Engineer: The target is an RNA-binding S4 domain-containing protein from Alphaproteobacteria.

Target sequence: MRVDRLLVCLRFARTRSAALSLIETRALRRNRKHVLRGSEQVRIGDVLTIAMGQQVRVIELLSLPERRGPPVEARSHYREVDGSGLDPKGQNTIGASPPVPGVLSGDSEDRF

Starting binder sequence: QSEYEFRMALIFARTVGDFLLDQINYKSEIIKKVSKRKARKIVRHLKRMIDNSIRKAGRFKKYGREIRRMFRKIRREKVDPLERRVNQ

Here is the predicted structure of the unmutated complex.
Amino acid sequence: MRVDRLLVCLRFARTRSAALSLIETRALRRNRKHVLRGSEQVRIGDVLTIAMGQQVRVIELLSLPERRGPPVEARSHYREVDGSGLDPKGQNTIGASPPVPGVLSGDSEDRF
Amino acid sequence: QSEYEFRMALIFARTVGDFLLDQINYKSEIIKKVSKRKARKIVRHLKRMIDNSIRKAGRFKKYGREIRRMFRKIRREKVDPLERRVNQ
């Protein structure tokens, strides 16, 4: 799915022109790279970093929308990556190792 | 549950950190080409963006302090010098 269409479908932009403006001003990254073109393909599991004014939002794609639906439908396709996502009981399928000291200090080799 | 928070904290810190550094580098070149008035607006926007990200980092229970330290280091080393320069 094209990223410019995704931004419109998920209500991060009202129009494709607005989505392209986000890309042109380097306001959008996909995983570890900034997005260069609206035609860039996105996949389930991609992490998007988006500047929304003075707010930096990080989302993980859970599914791909087929249309620009109402806000509740749009939000069902992604998860916000922040500290508010506490305790997803019944969905605890993420098998991650316990955190190691110093990982988030900026000098650790254990990035992922 | 701590495994989930660790994964989210790693993703947040890495992606936001990369984004902030990229924005600072990009905007620092624009600042050289515009009026001091416009340059000050750009720096204020960057400062607010990083301060909001520092605030969001506080939502992580176990890792919030370390993430905030990283973002405050970016602000101190990259944004504060720009702010000082454009305000002179």

Analyst: All the structures and binding effects we discuss are predictions, and none is a measurement.

Engineer: If we make A9→L in the binder, do we lose predicted affinity?

Analyst: Yes, it falls. Neither side chain at this helix 1 position keeps steady contact with the target. The binder shifts, however, gaining contact with target L86 while its R7 loses a salt bridge to target E60. The effect seems indirect, and the starting design remains the current lead.

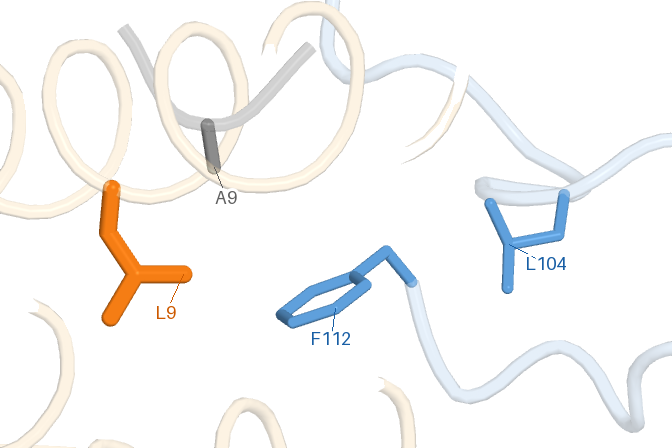
A9→L near target L104 and F112, with the old side chain gray, the new one orange and target residues blue. Only one of the repeated predictions is pictured each time, with dashes for its possible hydrogen bonds; the text follows the consensus of the predictions, so the two can differ.

Engineer: How does F12→Y/N52→D fare against the current lead?

Analyst: Far worse in the prediction. Binder Y12 rests on target V81 as the phenylalanine does. In helix 2, D52 still touches target Q55 but loses the asparagine's hydrogen bond to the target's Q54 backbone. Aspartate cannot donate a hydrogen bond as an amide can, which may matter, but either mutation could be responsible.

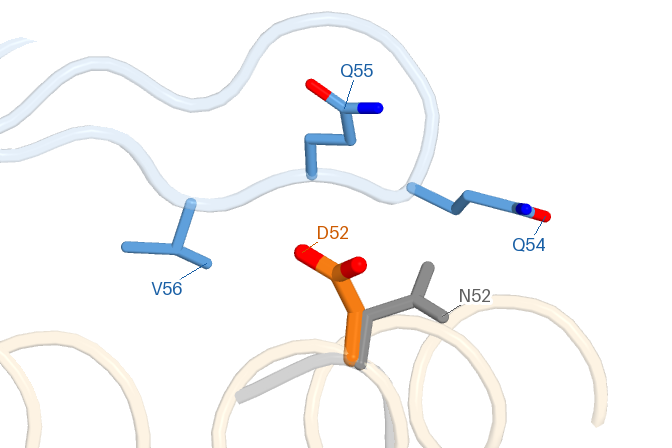
N52→D beside target Q54, Q55 and V56, with the old binder laid onto the new pose.

Engineer: Would you expect V16→A/S53→G to destabilise the complex?

Analyst: Yes, the complex is likely destabilised, and by a lot. Binder V16 packs against target V56, whereas alanine only grazes V56 and V58. Binder S53 brushes V56 too, and glycine loses that touch. The binder also shifts. Thinner cover over this hydrophobic patch could explain it, as could glycine loosening helix 2.

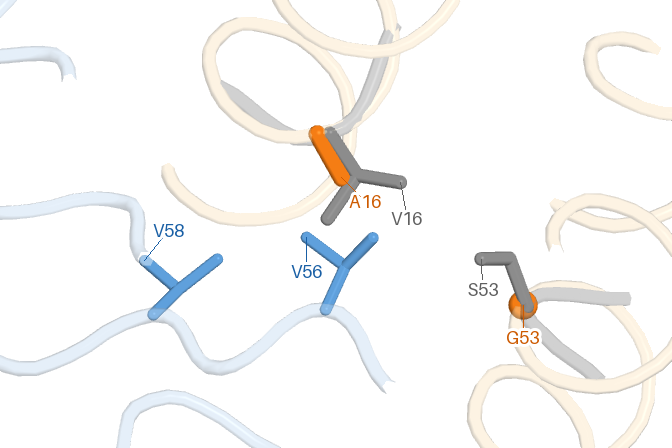
V16→A/S53→G near target V56 and V58, with the old binder laid onto the new pose.

Engineer: Describe the predicted binding consequence of E66→A.

Analyst: None. This helix 3 position has no steady target contact with either residue, so the charge appears dispensable. We keep the glutamate, since a tie leaves the current lead in place.

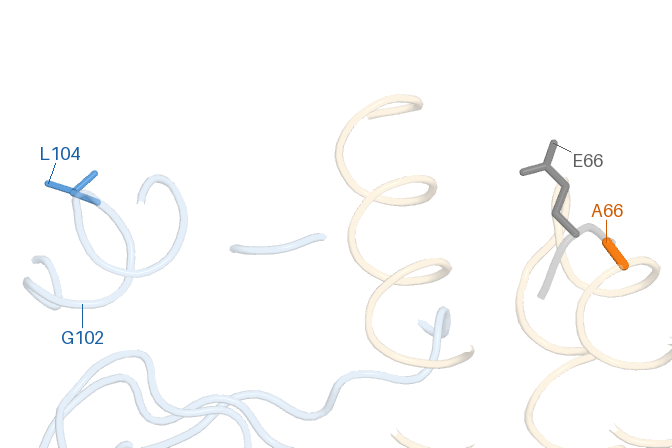
E66→A with target G102 and L104.

Engineer: What's the likely effect of R14→M/F19→Y?

Analyst: Likely a loss in binding. Methionine keeps the binder's contact with target R32 and removes a close pairing of positive charges, which sounds helpful. Binder Y19 occupies the same site as the phenylalanine, against target A27, R29, T49, A51 and V56, but brings a hydroxyl into largely nonpolar surroundings. Binder H45 also loses its hold on target G53. This step alone cannot separate the mutations.

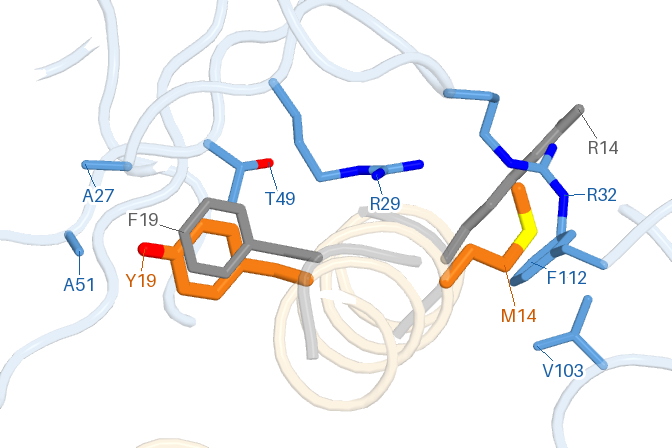
R14→M/F19→Y among target residues including A27, R29, R32, T49 and A51.

Engineer: Does L10→R/D18→E weaken predicted binding?

Analyst: No, it strengthens it. Binder D18 forms a salt bridge with target R32, and the longer glutamate reaches both R29 and R32. Binder D22 switches its own bridge from target R29 to R26. At binder position 10, leucine has no steady contact, while arginine touches target P99. Better pairing with the target's arginines is a plausible cause, though the mutations arrive together. Both are carried into the new current lead.

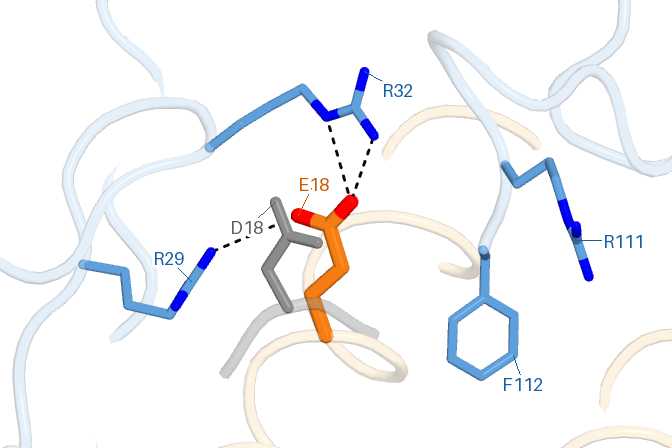
D18→E with target R29, R32, R111 and F112.

Engineer: If we make Y4→W/K56→L, do we lose affinity?

Analyst: Yes, predicted affinity falls. Binder Y4 hydrogen-bonds to target R79 and lies along the target loop from G85 to P88. Tryptophan bonds to the target's L86 backbone instead and loses G85 and P88. In helix 2, K56 donates a hydrogen bond to the target's V56 backbone, which a leucine side chain cannot do, and L56 hardly reaches the surface. The pose shifts, and either change could be costly.

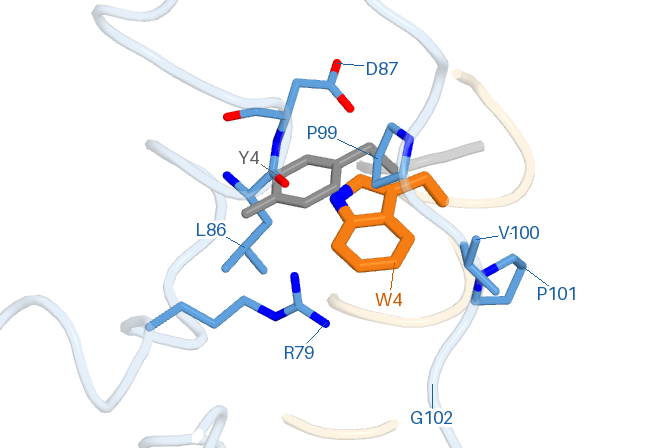
Y4→W with target residues including R79, L86 and D87.

Engineer: Briefly, how does R7→Q/F12→W compare with the current lead?

Analyst: It is predicted to fare worse. Glutamine gives up the salt bridge from binder R7 to target E60. Tryptophan replaces the phenylalanine's packing on target V81 with a hydrogen bond to its backbone and contact with D82. The binder moves, and its I11 also comes off V81. Lost nonpolar contact there may contribute, although neither mutation is isolated.

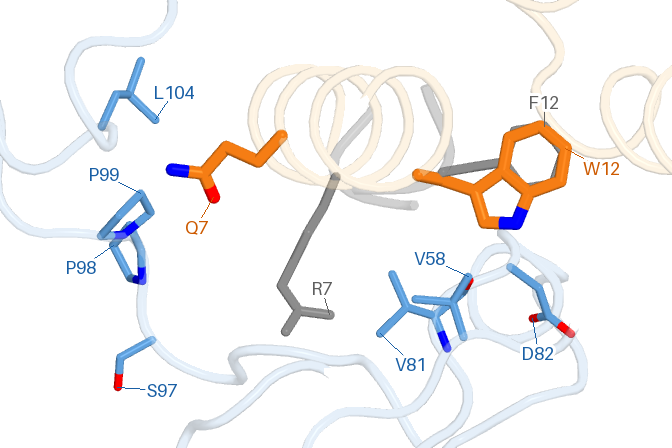
R7→Q/F12→W with target residues including V58, V81 and D82.

Engineer: Would you expect R10→M/S53→Q to destabilise the complex?

Analyst: Yes, it is likely much less stable. Methionine loses the arginine's contact with target P99. Binder Q53 presses on target V56, which serine only brushes, but the pose shifts: binder V16 leaves V56, H45 loses its bond to the target's G53 backbone, and N52 leaves target Q55. Glutamine may crowd this region. Both replacements of binder S53 so far accompany large losses, though always with a second mutation.

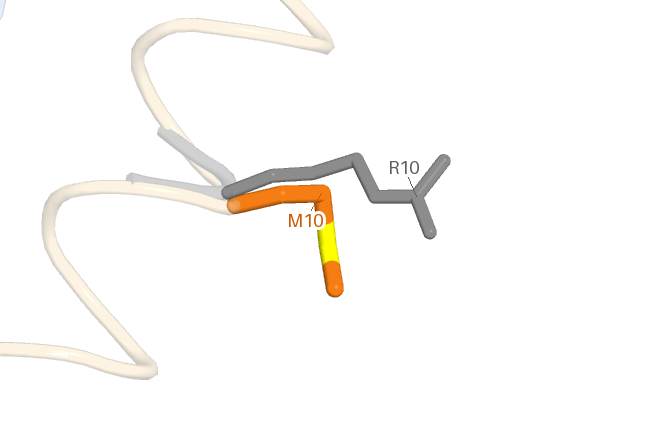
R10→M, with the old binder laid onto the new pose and no target residue close enough to draw.

Engineer: What is the predicted consequence of G17→V for binding?

Analyst: None. This helix 1 glycine just grazes target F112, and valine makes no steady contact. Binder V16 loses its packing on target V56 without an evident penalty, so that contact alone may not be decisive. The glycine stays.

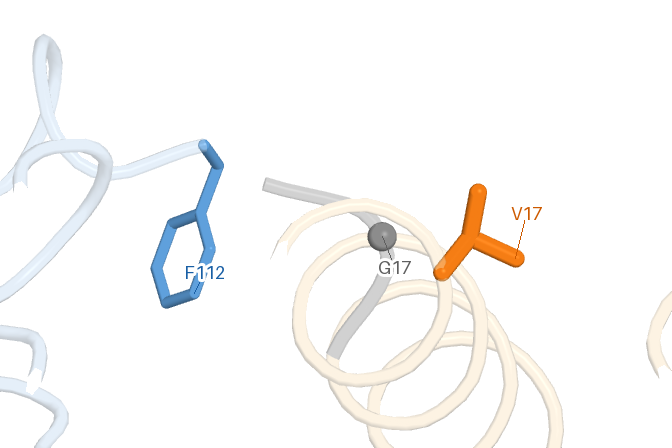
G17→V near target F112.

Engineer: What's the likely effect of R48→H?

Analyst: Likely no real change. Both side chains reach from helix 2 to lie against target Q54, and histidine adds a hydrogen bond to it. A new bond need not help, perhaps because it replaces similar bonds to water. The current lead is unchanged.

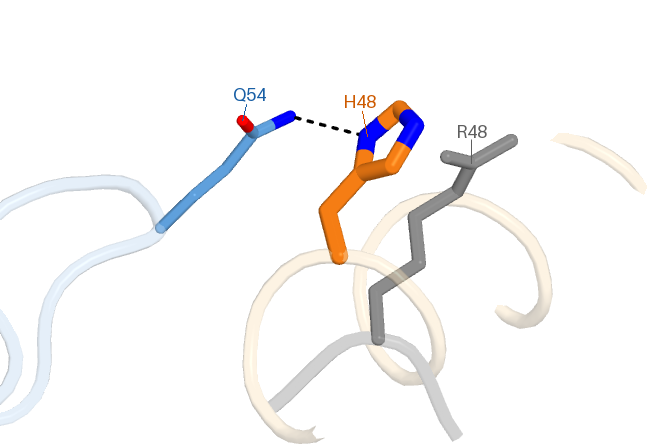
R48→H beside target Q54.

Engineer: Does F19→Y on its own weaken binding?

Analyst: Yes, the prediction says it does. Tyrosine keeps the contacts with target A27, R29, T49, A51 and V56 and even adds a hydrogen bond to the target's R26 backbone, but the pose shifts. Both variants with Y19 do worse, suggesting that this site accommodates a plain aromatic ring better than one with a hydroxyl.

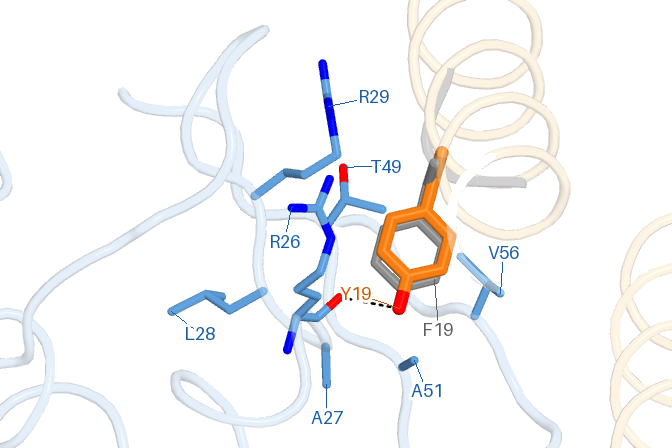
F19→Y among target R26, A27, L28, R29, T49, A51 and V56.

Engineer: If we make I11→W, do we lose affinity?

Analyst: Yes, predicted affinity falls sharply. Binder I11 sits against target V47 and V81. Tryptophan touches both and extends to E60 and P98, but the binder is displaced, with its R14 leaving target R32 and its D22 switching from target R26 to R29. The large ring probably does not fit where a compact hydrophobic side chain does.

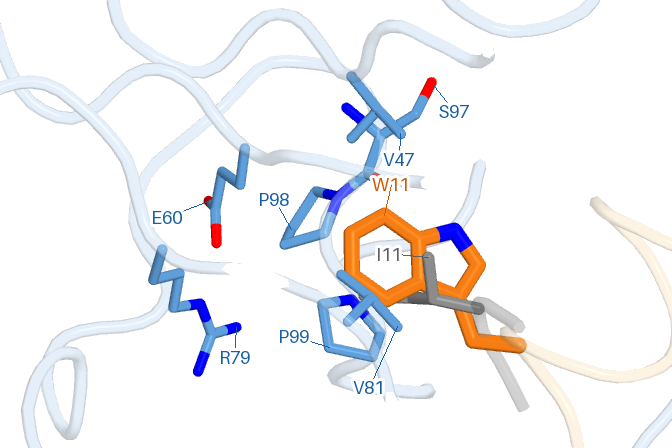
I11→W with target residues including V47, E60, V81 and P98.

Engineer: How does F60→R fare against the current lead?

Analyst: Far worse, as modelled. Binder F60, in the loop after helix 2, lies against target D82 and G83. Arginine loses that packing and hydrogen-bonds to the target's V81 backbone. As the pose shifts, binder K56 takes over from R59 in the salt bridge to target D82. A positive charge might seem suited to a spot near aspartate, but the flat ring appears more valuable.

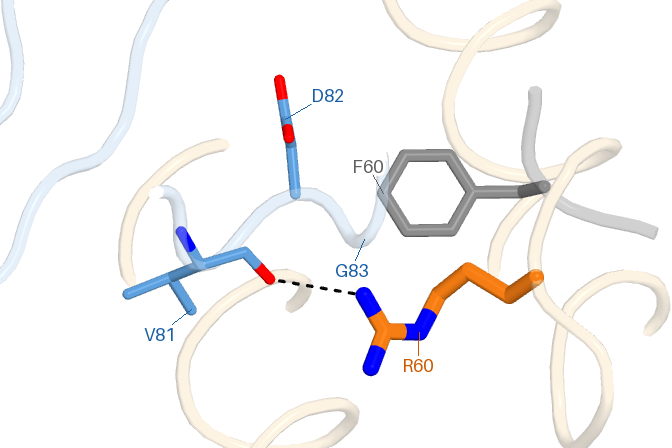
F60→R beside target V81, D82 and G83.

Engineer: Would you expect R7→S to destabilise the complex?

Analyst: No, its stability likely stays about the same. Serine loses the salt bridge to target E60, and the binder shifts so that its M8 meets target R79. The bridge seems dispensable, which casts suspicion on F12→W in the earlier R7→Q/F12→W pair, though glutamine and serine need not behave alike. We keep R7.

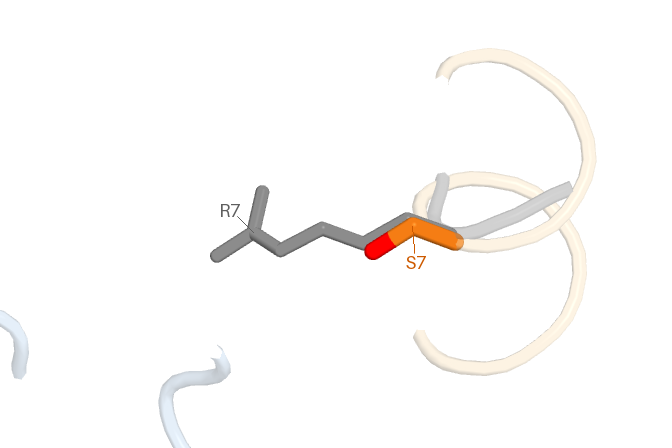
R7→S, with the old binder laid onto the new pose and no target residue close enough to draw.

Engineer: Give me a verdict on the predicted binding consequence of R59→S.

Analyst: None. At the end of helix 2, serine gives up the arginine's salt bridge with target D82, but still touches target G83 and hydrogen-bonds to its backbone. The new bond may compensate, or the bridge may contribute little. The current lead stands.

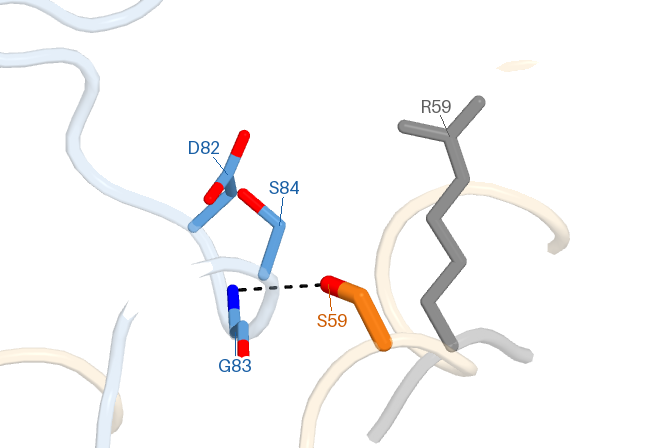
R59→S with target D82, G83 and S84.

Engineer: What's the likely effect of T15→N?

Analyst: Likely a gain in binding. In helix 1, T15 makes only glancing contact with target N31, V47, T49 and V58, whereas asparagine settles against V58. No new hydrogen bond appears, so a closer fit is the plausible reason, though the contacts say little more. N15 joins the current lead.

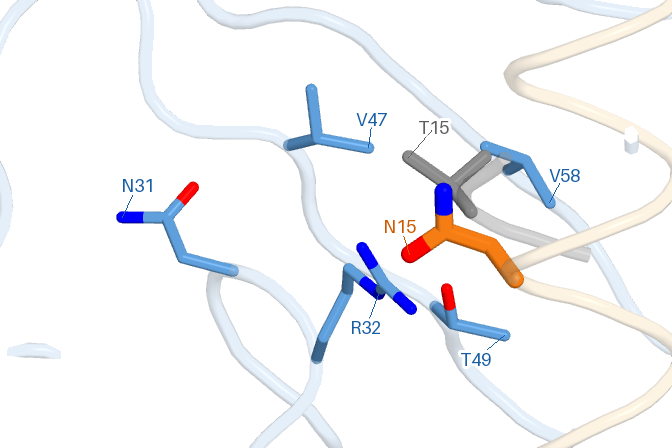
T15→N among target N31, R32, V47, T49 and V58.

Engineer: Does R10→L/R48→N weaken predicted binding?

Analyst: No, it looks unaffected, although the pose shifts. Binder R10 now only brushes target F112, and leucine has no steady contact. Binder N48 rests on target Q54 as the arginine does. Since restoring L10 has no apparent cost here, D18→E is the likelier source of the earlier gain, though it is never tested alone. Neither mutation is kept.

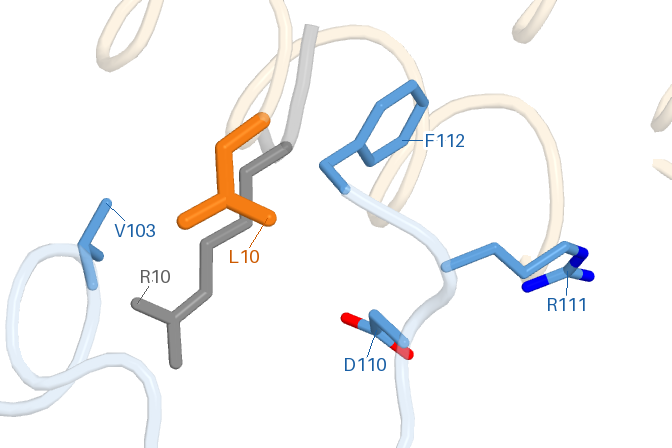
R10→L near target V103, D110, R111 and F112.

Engineer: Which design comes out best overall?

Analyst: The one carrying L10→R/T15→N/D18→E, which is predicted to bind far better than the start, with a confidently modelled interface.

Final binder sequence: QSEYEFRMARIFARNVGEFLLDQINYKSEIIKKVSKRKARKIVRHLKRMIDNSIRKAGRFKKYGREIRRMFRKIRREKVDPLERRVNQ

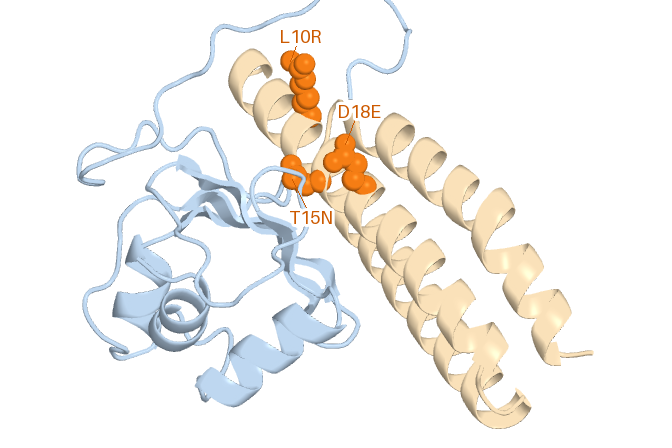
The final complex, with the target pale blue, the binder pale orange and the side chains that differ from the start as orange spheres.

Engineer: So what does this target want from a binder?

Analyst: The predictions favor well-fitted nonpolar side chains along helix 1 and in the loop after helix 2. The clearest cases are a compact I11 against target V81, an unsubstituted F19 ring in the site around target A27, T49, A51 and V56, and an aromatic F60 over target D82 and G83. They also favor asparagine at binder position 15, against target V58, and probably glutamate at 18, long enough to reach target R29 and R32.

Evidence from paired mutations is less certain, but supports keeping the binder's Y4, F12, V16 and small S53, along with N52 and K56 as hydrogen-bond donors to the target backbone at Q54 and V56. Binder positions 7, 10, 17, 48, 59 and 66 each tolerate at least one substitution.

The predictions argue against leucine at binder position 9, tryptophan at 11, a hydroxyl on the ring at 19 and arginine at 60. On this target, an extra contact or hydrogen bond is not expected to make up for disturbing the fit at those positions.